# Nanobody mutations at the interface with a nuclear transport factor 2 family protein

The target is a nuclear transport factor 2 family protein from Pseudomonadota.

Target sequence: MTTTSSSPALQTVERFLEHIFRGETAQAMALVAPQAAFVGARAEGHPRIAFQGRFTGPEGAQRFFTAFGEALEPGEFEITGRFGEGEHAALYGRLRHRSRATGRDFASDWALVCRVRDGQLHFYHFYEDTAALEVALGVAPEAAIAA

Starting nanobody binder, numbered sequentially along the chain: QVQLQESGGGLVQPGGSLRLSCAASGFTFSHSMMYWVRQAPEKGLEWVSTIFPSGGTPYYKDSVKGRFTVSRDNAKNTLYLQMNSLKPEDAAQYYCAKLKGGSFVGDLADEGLVYRGQGTQVTVSS

Predicted complex (target, then binder):
Amino acid sequence: MTTTSSSPALQTVERFLEHIFRGETAQAMALVAPQAAFVGARAEGHPRIAFQGRFTGPEGAQRFFTAFGEALEPGEFEITGRFGEGEHAALYGRLRHRSRATGRDFASDWALVCRVRDGQLHFYHFYEDTAALEVALGVAPEAAIAA
Amino acid sequence: QVQLQESGGGLVQPGGSLRLSCAASGFTFSHSMMYWVRQAPEKGLEWVSTIFPSGGTPYYKDSVKGRFTVSRDNAKNTLYLQMNSLKPEDAAQYYCAKLKGGSFVGDLADEGLVYRGQGTQVTVSS
Repeated sequence: MTTTSSSPALQTVERFLEHIFRGETAQAMALVAPQAAFVGARAEGHPRIAFQGRFTGPEGAQRFFTAFGEALEPGEFEITGRFGEGEHAALYGRLRHRSRATGRDFASDWALVCRVRDGQLHFYHFYEDTAALEVALGVAPEAAIAA
Repeated sequence: QVQLQESGGGLVQPGGSLRLSCAASGFTFSHSMMYWVRQAPEKGLEWVSTIFPSGGTPYYKDSVKGRFTVSRDNAKNTLYLQMNSLKPEDAAQYYCAKLKGGSFVGDLADEGLVYRGQGTQVTVSS
């Protein structure tokens, strides 16, 4: 089903993601504004999850995806909803990846919130289930600590 | 050692069909995103198709959508490209590829960041 929005912001985000999935990293980074903020889940980050936190510009965005690919093997990534309004775009869906370190599956709902100007990403915040991610990566807090 | 070996190329007339194969070894094929890329004379590597490890929803370059089908047999460590309705502009050396750093770590246009085989030639002419 095509989106009911003819949003240029949404179209830019979709083109960015297509370039990523096509292995066209240079073309994807060309859509990233020099001072863009890429945020992986928690803005504060996590000391053992290199793709969480804040990343700036095309170089930061590349580091974000590099860190992701070093930690997770992509499996499935499904967009189940999307919309755009003005500069803003949001997409959401479900994913399933495999942790390289542990071999565990990581399944999560996800959301992506972006801001776009002049055909370039200025803000990109990817949300997912960080508790499940920490378990899958083997970096979760010890469950028995409270015990 | 990652090894990829393409086969199945040949000479066909416009409108003809070919099925390319890629035998993979030296890595866990069933866990890897795989790509088909091609290179025509005087051009750089051009992305053709992407397939996820599960064989799920594949992605295609717009000019080949509806004509090409990528698939994989994880039990045989083999990637396939069924090419139908071939056109002269499809003539190229075809490679299966994998990014060196894993998913999203590398760029298909940079030979230093990609594993690929020696390729198989597809020629479309009279």

All structures and effects on binding described here are computed predictions, with no experimental measurement behind them.

## CDR3 and CDR2 at the polar edges of the site

The binder mutation p.Asp107Thr, in CDR3, is predicted to destabilize the complex strongly. Asp107 rests against target Thr25 and hydrogen-bonds to the backbone of target Thr25 and Ala26, both helical. The variant yields no reliable binding pose, so its contacts are unknown. A carboxylate plausibly suits these backbone groups better than a neutral, branched side chain does. The starting design remains the running best.

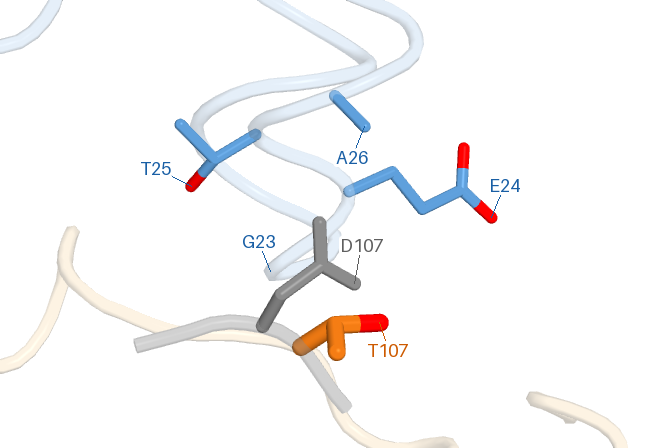
The p.Asp107Thr site, with the old side chain in gray, the new one in orange, and target Gly23, Glu24, Thr25 and Ala26 in blue. Throughout, dashed lines are the polar contacts of just the one model drawn; some don't hold up in repeat predictions, and the text doesn't count them.

Together, p.Gly56Arg and p.Thr57Asn in CDR2 are predicted to stabilize the complex. Neither original residue has a persistent target contact. Arg56 now forms a salt bridge with Glu76 on a target strand, while Asn57 only grazes target Glu78. The new charge pair is the likelier contributor, although the two effects are not separated. Both mutations enter the running best.

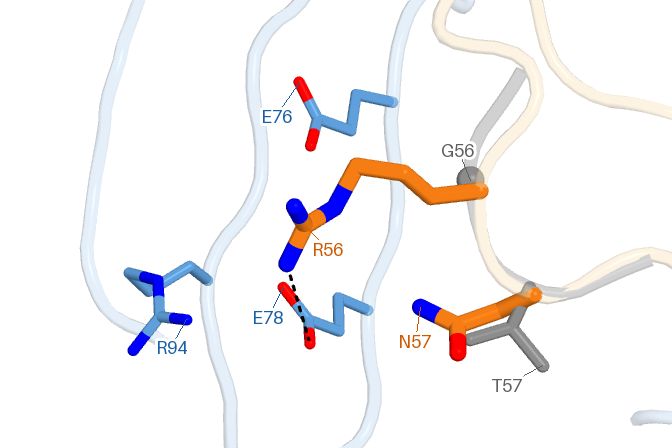
Mutations p.Gly56Arg and p.Thr57Asn with target Glu76, Glu78 and Arg94, the earlier binder superimposed on the new pose.

The CDR3 variant carrying p.Gly102Lys and p.Leu108Val is predicted to stabilize the complex. Gly102 makes only marginal contacts, whereas Lys102 lies against target Gly69 and Arg100 and forms a salt bridge with target Glu70. Val108 keeps the main-chain hydrogen bond that leucine makes to target Gly23. The reach and charge of lysine offer a possible explanation, but a role for valine cannot be excluded. Both are carried forward.

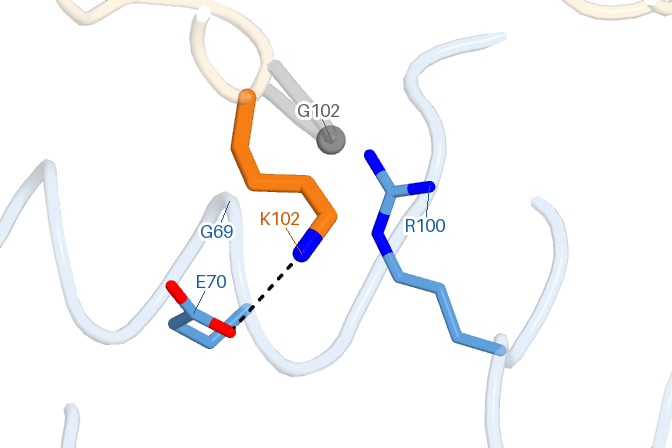
The p.Gly102Lys site with target Gly69, Glu70 and Arg100.

## CDR1 and the hydrophobic patch

In CDR1, p.His31Lys is predicted to destabilize the complex. His31 sits against target Glu73 and Arg98. Lysine keeps only the Arg98 contact and brings a positive charge close to that arginine. Repulsion probably outweighs the contacts gained elsewhere, from binder Tyr59 to the backbone of target Phe77 and from binder Val108 to target Arg22. His31 is retained.

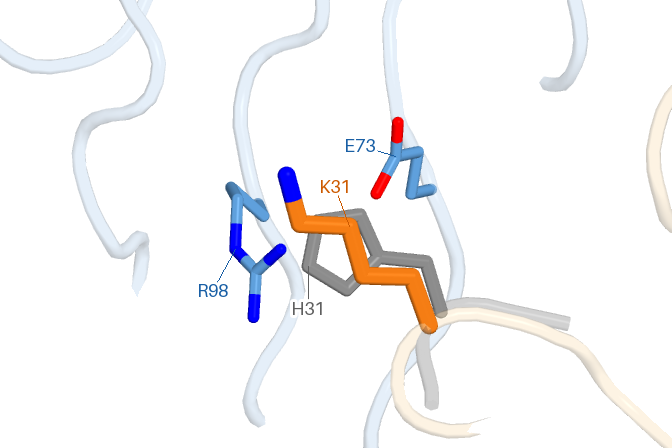
The p.His31Lys site with target Glu73 and Arg98.

Combining p.Tyr35Gly in CDR1 with p.Phe104Leu in CDR3 is predicted to destabilize the complex greatly. Glycine gives up the tyrosine's contacts with target Arg22 and Gly23. Phe104 occupies a hydrophobic patch formed by target Ile20, Phe21, Phe65, Phe68 and Pro74, and the smaller leucine no longer reaches Ile20 or Phe65. Lost packing at either position could account for the result, and neither mutation is kept.

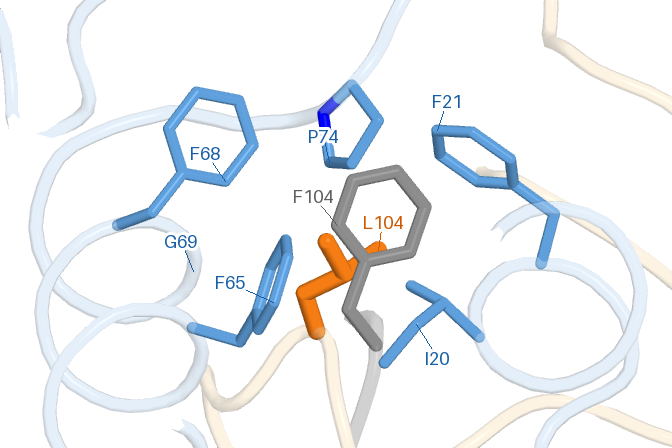
The p.Phe104Leu site with target Ile20, Phe21, Phe65, Phe68, Gly69 and Pro74.

For p.Met33Gln in CDR1 with p.Arg56Ser in CDR2, the prediction is a large destabilization. Met33 lies against target Pro74, which the polar glutamine only brushes. Ser56 still touches target Glu76, but a hydrogen bond replaces the salt bridge. Nearby, binder Phe52 loses contact with target Glu76 and Phe77. Both nonpolar packing and charge pairing appear to suffer, and the running best is unchanged.

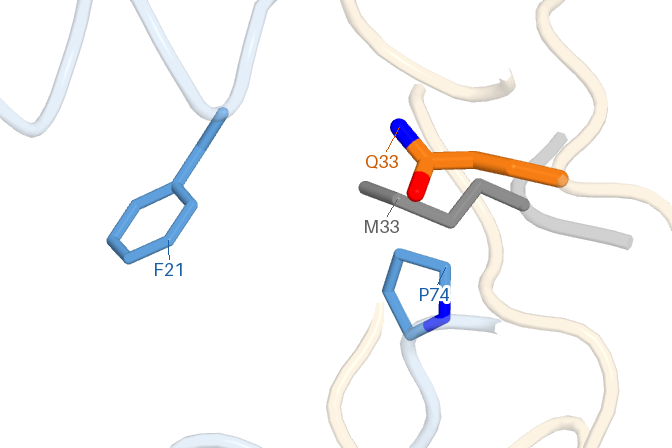
The p.Met33Gln site with target Phe21 and Pro74.

On its own, p.Gly106Gln in CDR3 is predicted to destabilize the complex. Gly106 hydrogen-bonds through its backbone to target Thr25, whereas glutamine has only faint contact with target Gly23 and Thr25. Glycine may permit a close approach or a loop conformation that a side chain hinders. New hydrogen bonds from binder Trp47 and Tyr60 to target Arg22 apparently do not compensate, and Gly106 stays.

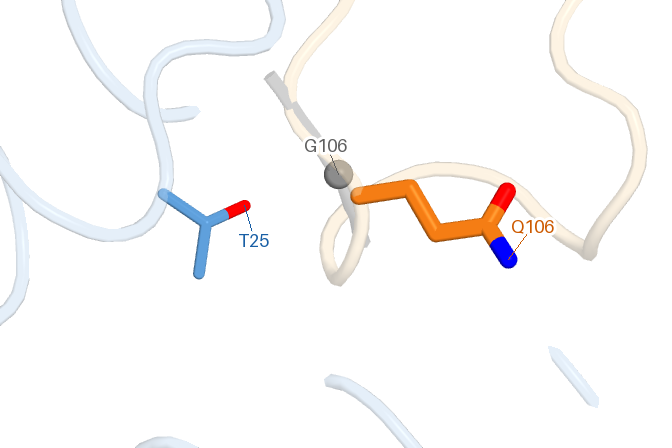
The p.Gly106Gln site with target Thr25.

The CDR3 pair p.Phe104Tyr and p.Val108Glu is predicted to destabilize the complex severely. Tyr104 keeps target Ile20, Phe21 and Pro74 as neighbors but loses Phe65 and Phe68. Glu108 loses the main-chain bond to target Gly23, and the binder shifts on the target. A hydroxyl may be costly in the hydrophobic patch, or the new charge may displace the loop. Neither mutation is adopted.

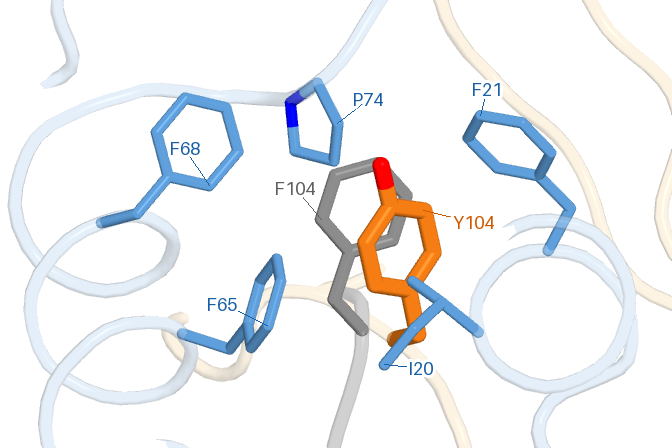
The p.Phe104Tyr site with target Ile20, Phe21, Phe65, Phe68 and Pro74.

## The target strands and the neighboring helix

A variant with p.Phe52Tyr in CDR2 and p.Leu99Asp in CDR3 is predicted to destabilize the complex strongly. Phe52 spans target Phe21 and the strand from Pro74 to Phe77, while tyrosine contacts only Gly75 to Phe77. Binder Thr50, Pro53 and Ser54 also lose contacts, suggesting that CDR2 sits less snugly. Binder residue 99 trades a glancing contact with target Gly23 for one with Arg100, and its new charge could also matter. The pair is set aside.

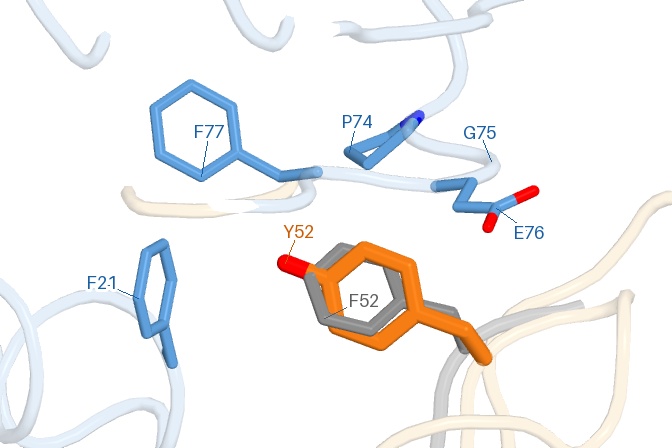
The p.Phe52Tyr site with target Phe21, Pro74, Gly75, Glu76 and Phe77.

Introducing p.Met33Ile in CDR1 and p.Asn57Thr in CDR2 leaves the predicted stability essentially unchanged. Isoleucine preserves the methionine's contact with target Pro74, consistent with a position that accepts different nonpolar side chains. Thr57 exchanges the asparagine's contact with target Glu78 for a hydrogen bond to the backbone of target Gly75, while binder Ser54 loses its main-chain bond there. Gains and losses may cancel, and the running best keeps Met33 and Asn57.

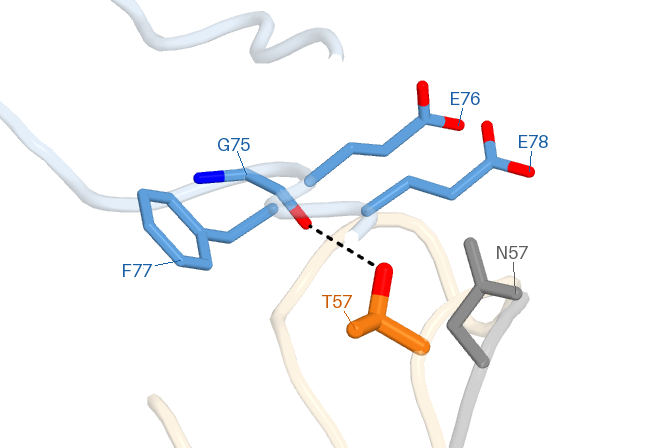
The p.Asn57Thr site with target Gly75, Glu76, Phe77 and Glu78.

Pairing p.His31Arg in CDR1 with p.Lys102Gly in CDR3 is predicted to destabilize the complex. Arg31 maintains the histidine's contacts with target Glu73 and Arg98 but, like lysine at this position, places a positive charge beside Arg98. Gly102 loses the lysine's contacts, including the salt bridge to target Glu70. Added repulsion and lost attraction may both contribute, and neither mutation is carried forward.

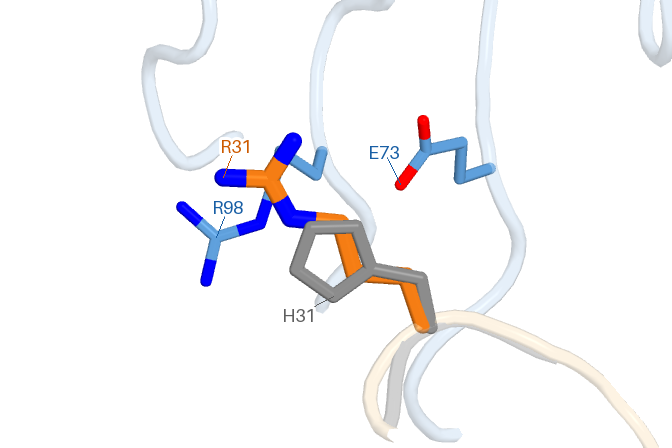
The p.His31Arg site with target Glu73 and Arg98.

When p.Lys102Gly accompanies p.Val105Ile in CDR3, the variant is predicted to destabilize the complex. Ile105 adds target Phe65 to the valine's contact with target Thr66, but Gly102 again has no lasting partner. Binder Phe52 also loses contact with target Pro74, Gly75 and Glu76. This variant and the previous one both suggest that Lys102 is useful, though neither isolates it. The running best stands.

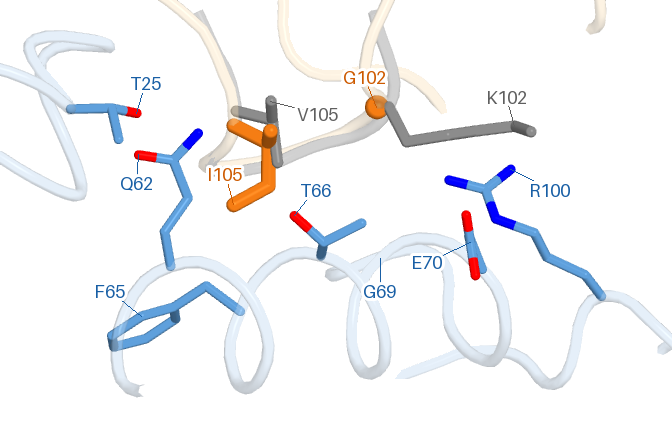
Mutations p.Val105Ile and p.Lys102Gly with target Thr25, Gln62, Phe65, Thr66, Gly69, Glu70 and Arg100.

## The surface around target Phe21

Jointly, p.Phe52Asp in CDR2 and p.Gly106Asp in CDR3 are predicted to destabilize the complex greatly. One mutation removes the ring lying across target Phe21 and the adjacent strand. The other adds a charged side chain where the binder backbone bonds to target Thr25. Either could be disruptive, but the variant cannot be placed on the target with confidence, so no new contacts can be described. Both are discarded.

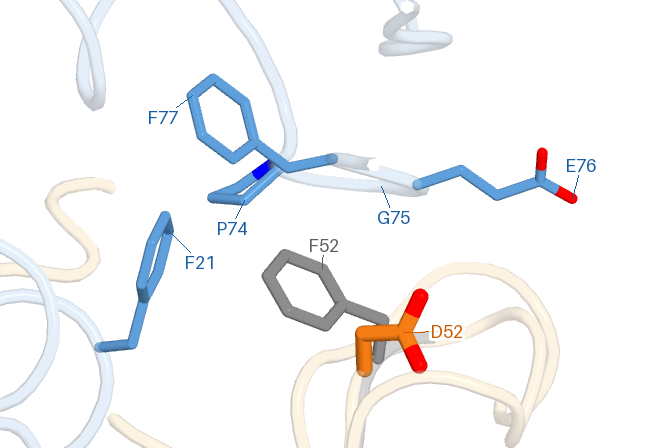
The p.Phe52Asp site with target Phe21, Pro74, Gly75, Glu76 and Phe77.

The single CDR3 mutation p.Phe104Gly is predicted to destabilize the complex strongly. Glycine keeps none of the ring's contacts with target Ile20, Phe21, Phe65, Phe68 and Pro74, and binder Phe52 loses its Pro74 contact too. With no second mutation involved, the result supports Phe104 as a hydrophobic anchor, in line with the incomplete coverage by leucine and tyrosine. Phe104 is retained.

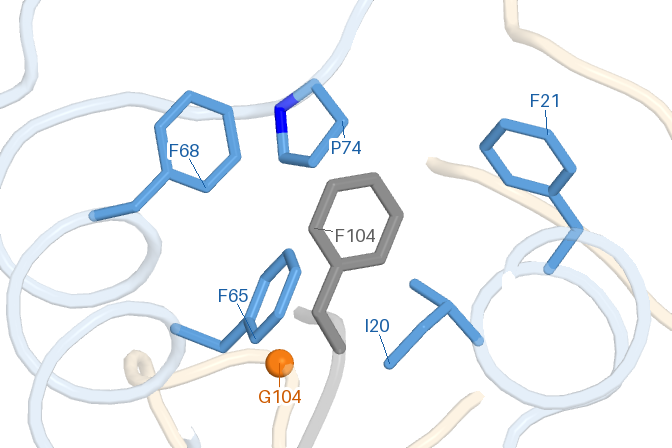
The p.Phe104Gly site with target Ile20, Phe21, Phe65, Phe68 and Pro74.

With p.Tyr35Phe in CDR1 and p.Val105Ala in CDR3, a large destabilization is predicted. Phe35 only skims target Phe21, Arg22 and Gly23, whereas tyrosine rests against the last two. Alanine likewise reduces the valine's contact with target Thr66 to a marginal one. Trimming these side chains may loosen the fit on both target helices, although their shares are unresolved. The running best keeps Tyr35 and Val105.

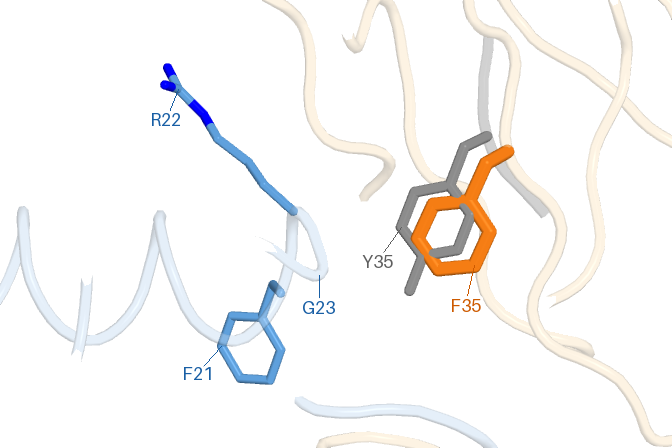
The p.Tyr35Phe site with target Phe21, Arg22 and Gly23.

The combination of p.Phe52Leu in CDR2 and p.Ser103Val in CDR3 is predicted to destabilize the complex. Leu52 still meets target Phe21, Gly75 and Glu76 but misses Pro74 and Phe77. Val103 gives up the serine's contact with target Pro74 and lightly touches Gly69 and Arg100. Leucine seems only a partial substitute for the flat ring, though valine may share the responsibility. Neither is kept.

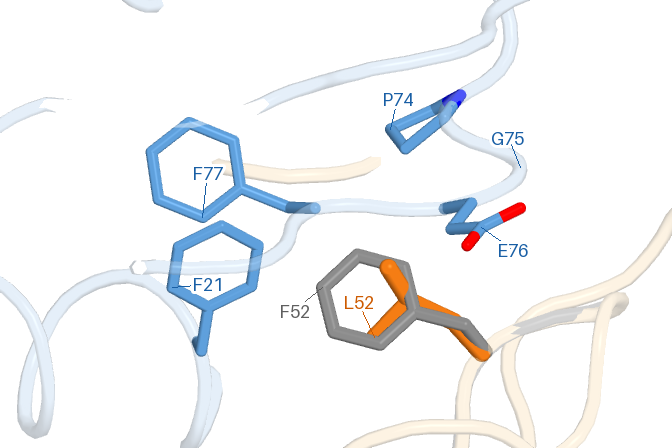
The p.Phe52Leu site with target Phe21, Pro74, Gly75, Glu76 and Phe77.

## CDR3 beside target Gly23 to Thr25

In CDR3, p.Leu99Arg is predicted to stabilize the complex. Leucine only grazes target Gly23, and arginine only grazes Gly23 and Thr25, so direct contacts do not explain the gain. Elsewhere, binder Trp47 gains a hydrogen bond to the backbone of target Arg22, and binder Tyr59 and Asp107 gain contacts with target Glu18 and Glu24, respectively. Binder Tyr35 and Ser103 lose packing, and Gly106 loses its bond to the main chain of target Thr25 while remaining hydrogen-bonded to that residue. A subtle resettling, or longer-range attraction to acidic target residues, is possible. Arg99 joins the running best.

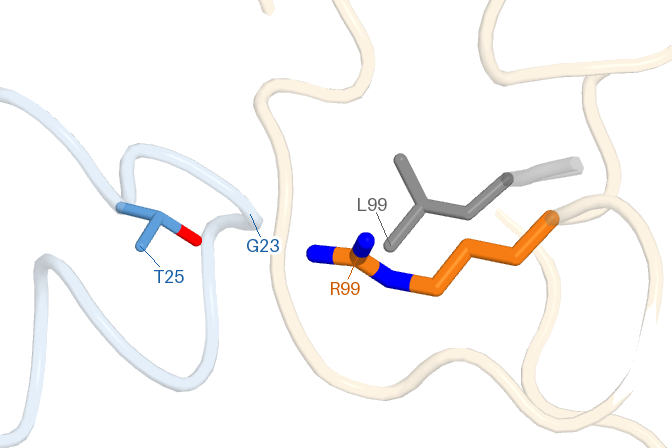
The p.Leu99Arg site with target Gly23 and Thr25.

Adding p.Gly106Ala and p.Val108Ile to CDR3 is predicted to destabilize the complex severely. Ala106 loses the glycine's backbone hydrogen bond to target Thr25, while Ile108 keeps the main-chain bond to target Gly23 without the valine's packing there. Binder Val105 gains a backbone bond to target Thr25, but binder Asp107 loses contact with target Glu24. The result fits a need for glycine at position 106, although isoleucine may also disturb the loop. Neither mutation is adopted.

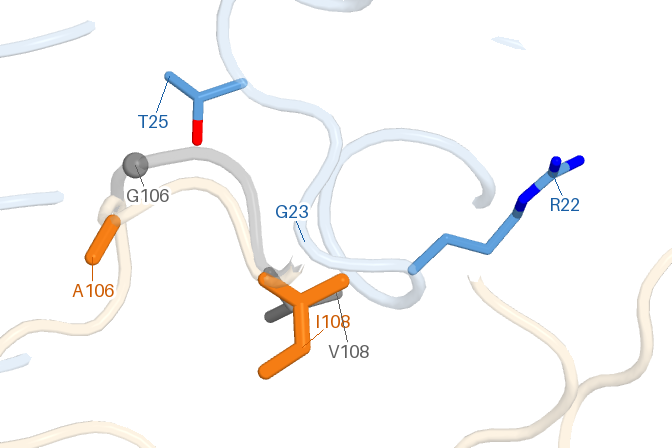
Mutations p.Val108Ile and p.Gly106Ala with target Arg22, Gly23 and Thr25.

## The whole interface

The best design overall carries p.Gly56Arg, p.Thr57Asn, p.Leu99Arg, p.Gly102Lys and p.Leu108Val. It is predicted to form a much more stable complex than the starting nanobody, and its interface is modelled with confidence.

Final sequence: QVQLQESGGGLVQPGGSLRLSCAASGFTFSHSMMYWVRQAPEKGLEWVSTIFPSGRNPYYKDSVKGRFTVSRDNAKNTLYLQMNSLKPEDAAQYYCAKRKGKSFVGDVADEGLVYRGQGTQVTVSS

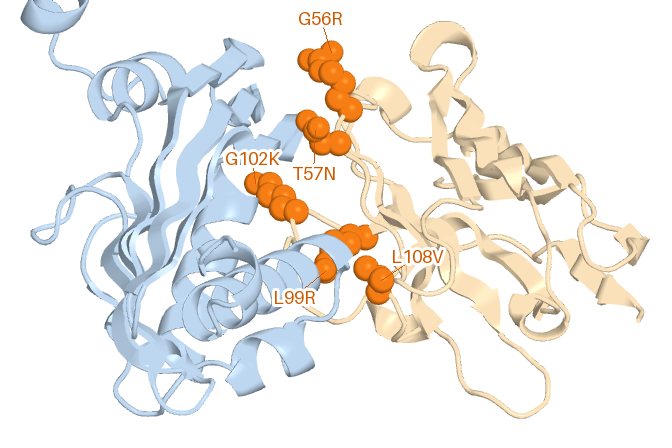
The final complex, with the target in pale blue, the binder in pale orange and the side chains that differ from the start as orange spheres.

The predictions favor a binder with a well-filled nonpolar center. Binder Phe104 covers target Ile20, Phe21, Phe65, Phe68 and Pro74, while binder Phe52 links target Phe21 to the strand at Gly75 to Phe77. Paired mutations also suggest keeping Tyr35, a nonpolar residue such as methionine or isoleucine at position 33 against target Pro74, and a side chain as large as valine at position 105 against target Thr66.

Along target Gly23 to Ala26, the predictions favor hydrogen bonds involving the backbone, supplied by binder Gly106, Asp107 and Val108. At the edges they favor binder Arg56 opposite target Glu76, Arg99 for reasons the contacts leave open, and Lys102 near target Glu70, although that last pair touches without a salt bridge in the final model.

Positive charge is not favored everywhere: beside target Arg98, binder position 31 fares better as histidine than in variants with lysine or arginine. The clearest other changes to avoid are removing the Phe104 ring, adding a side chain at position 106 and replacing Asp107 with threonine. On the less direct evidence of paired mutations, the predictions also disfavor smaller or more polar substitutes for Phe52 and Phe104, including tyrosine.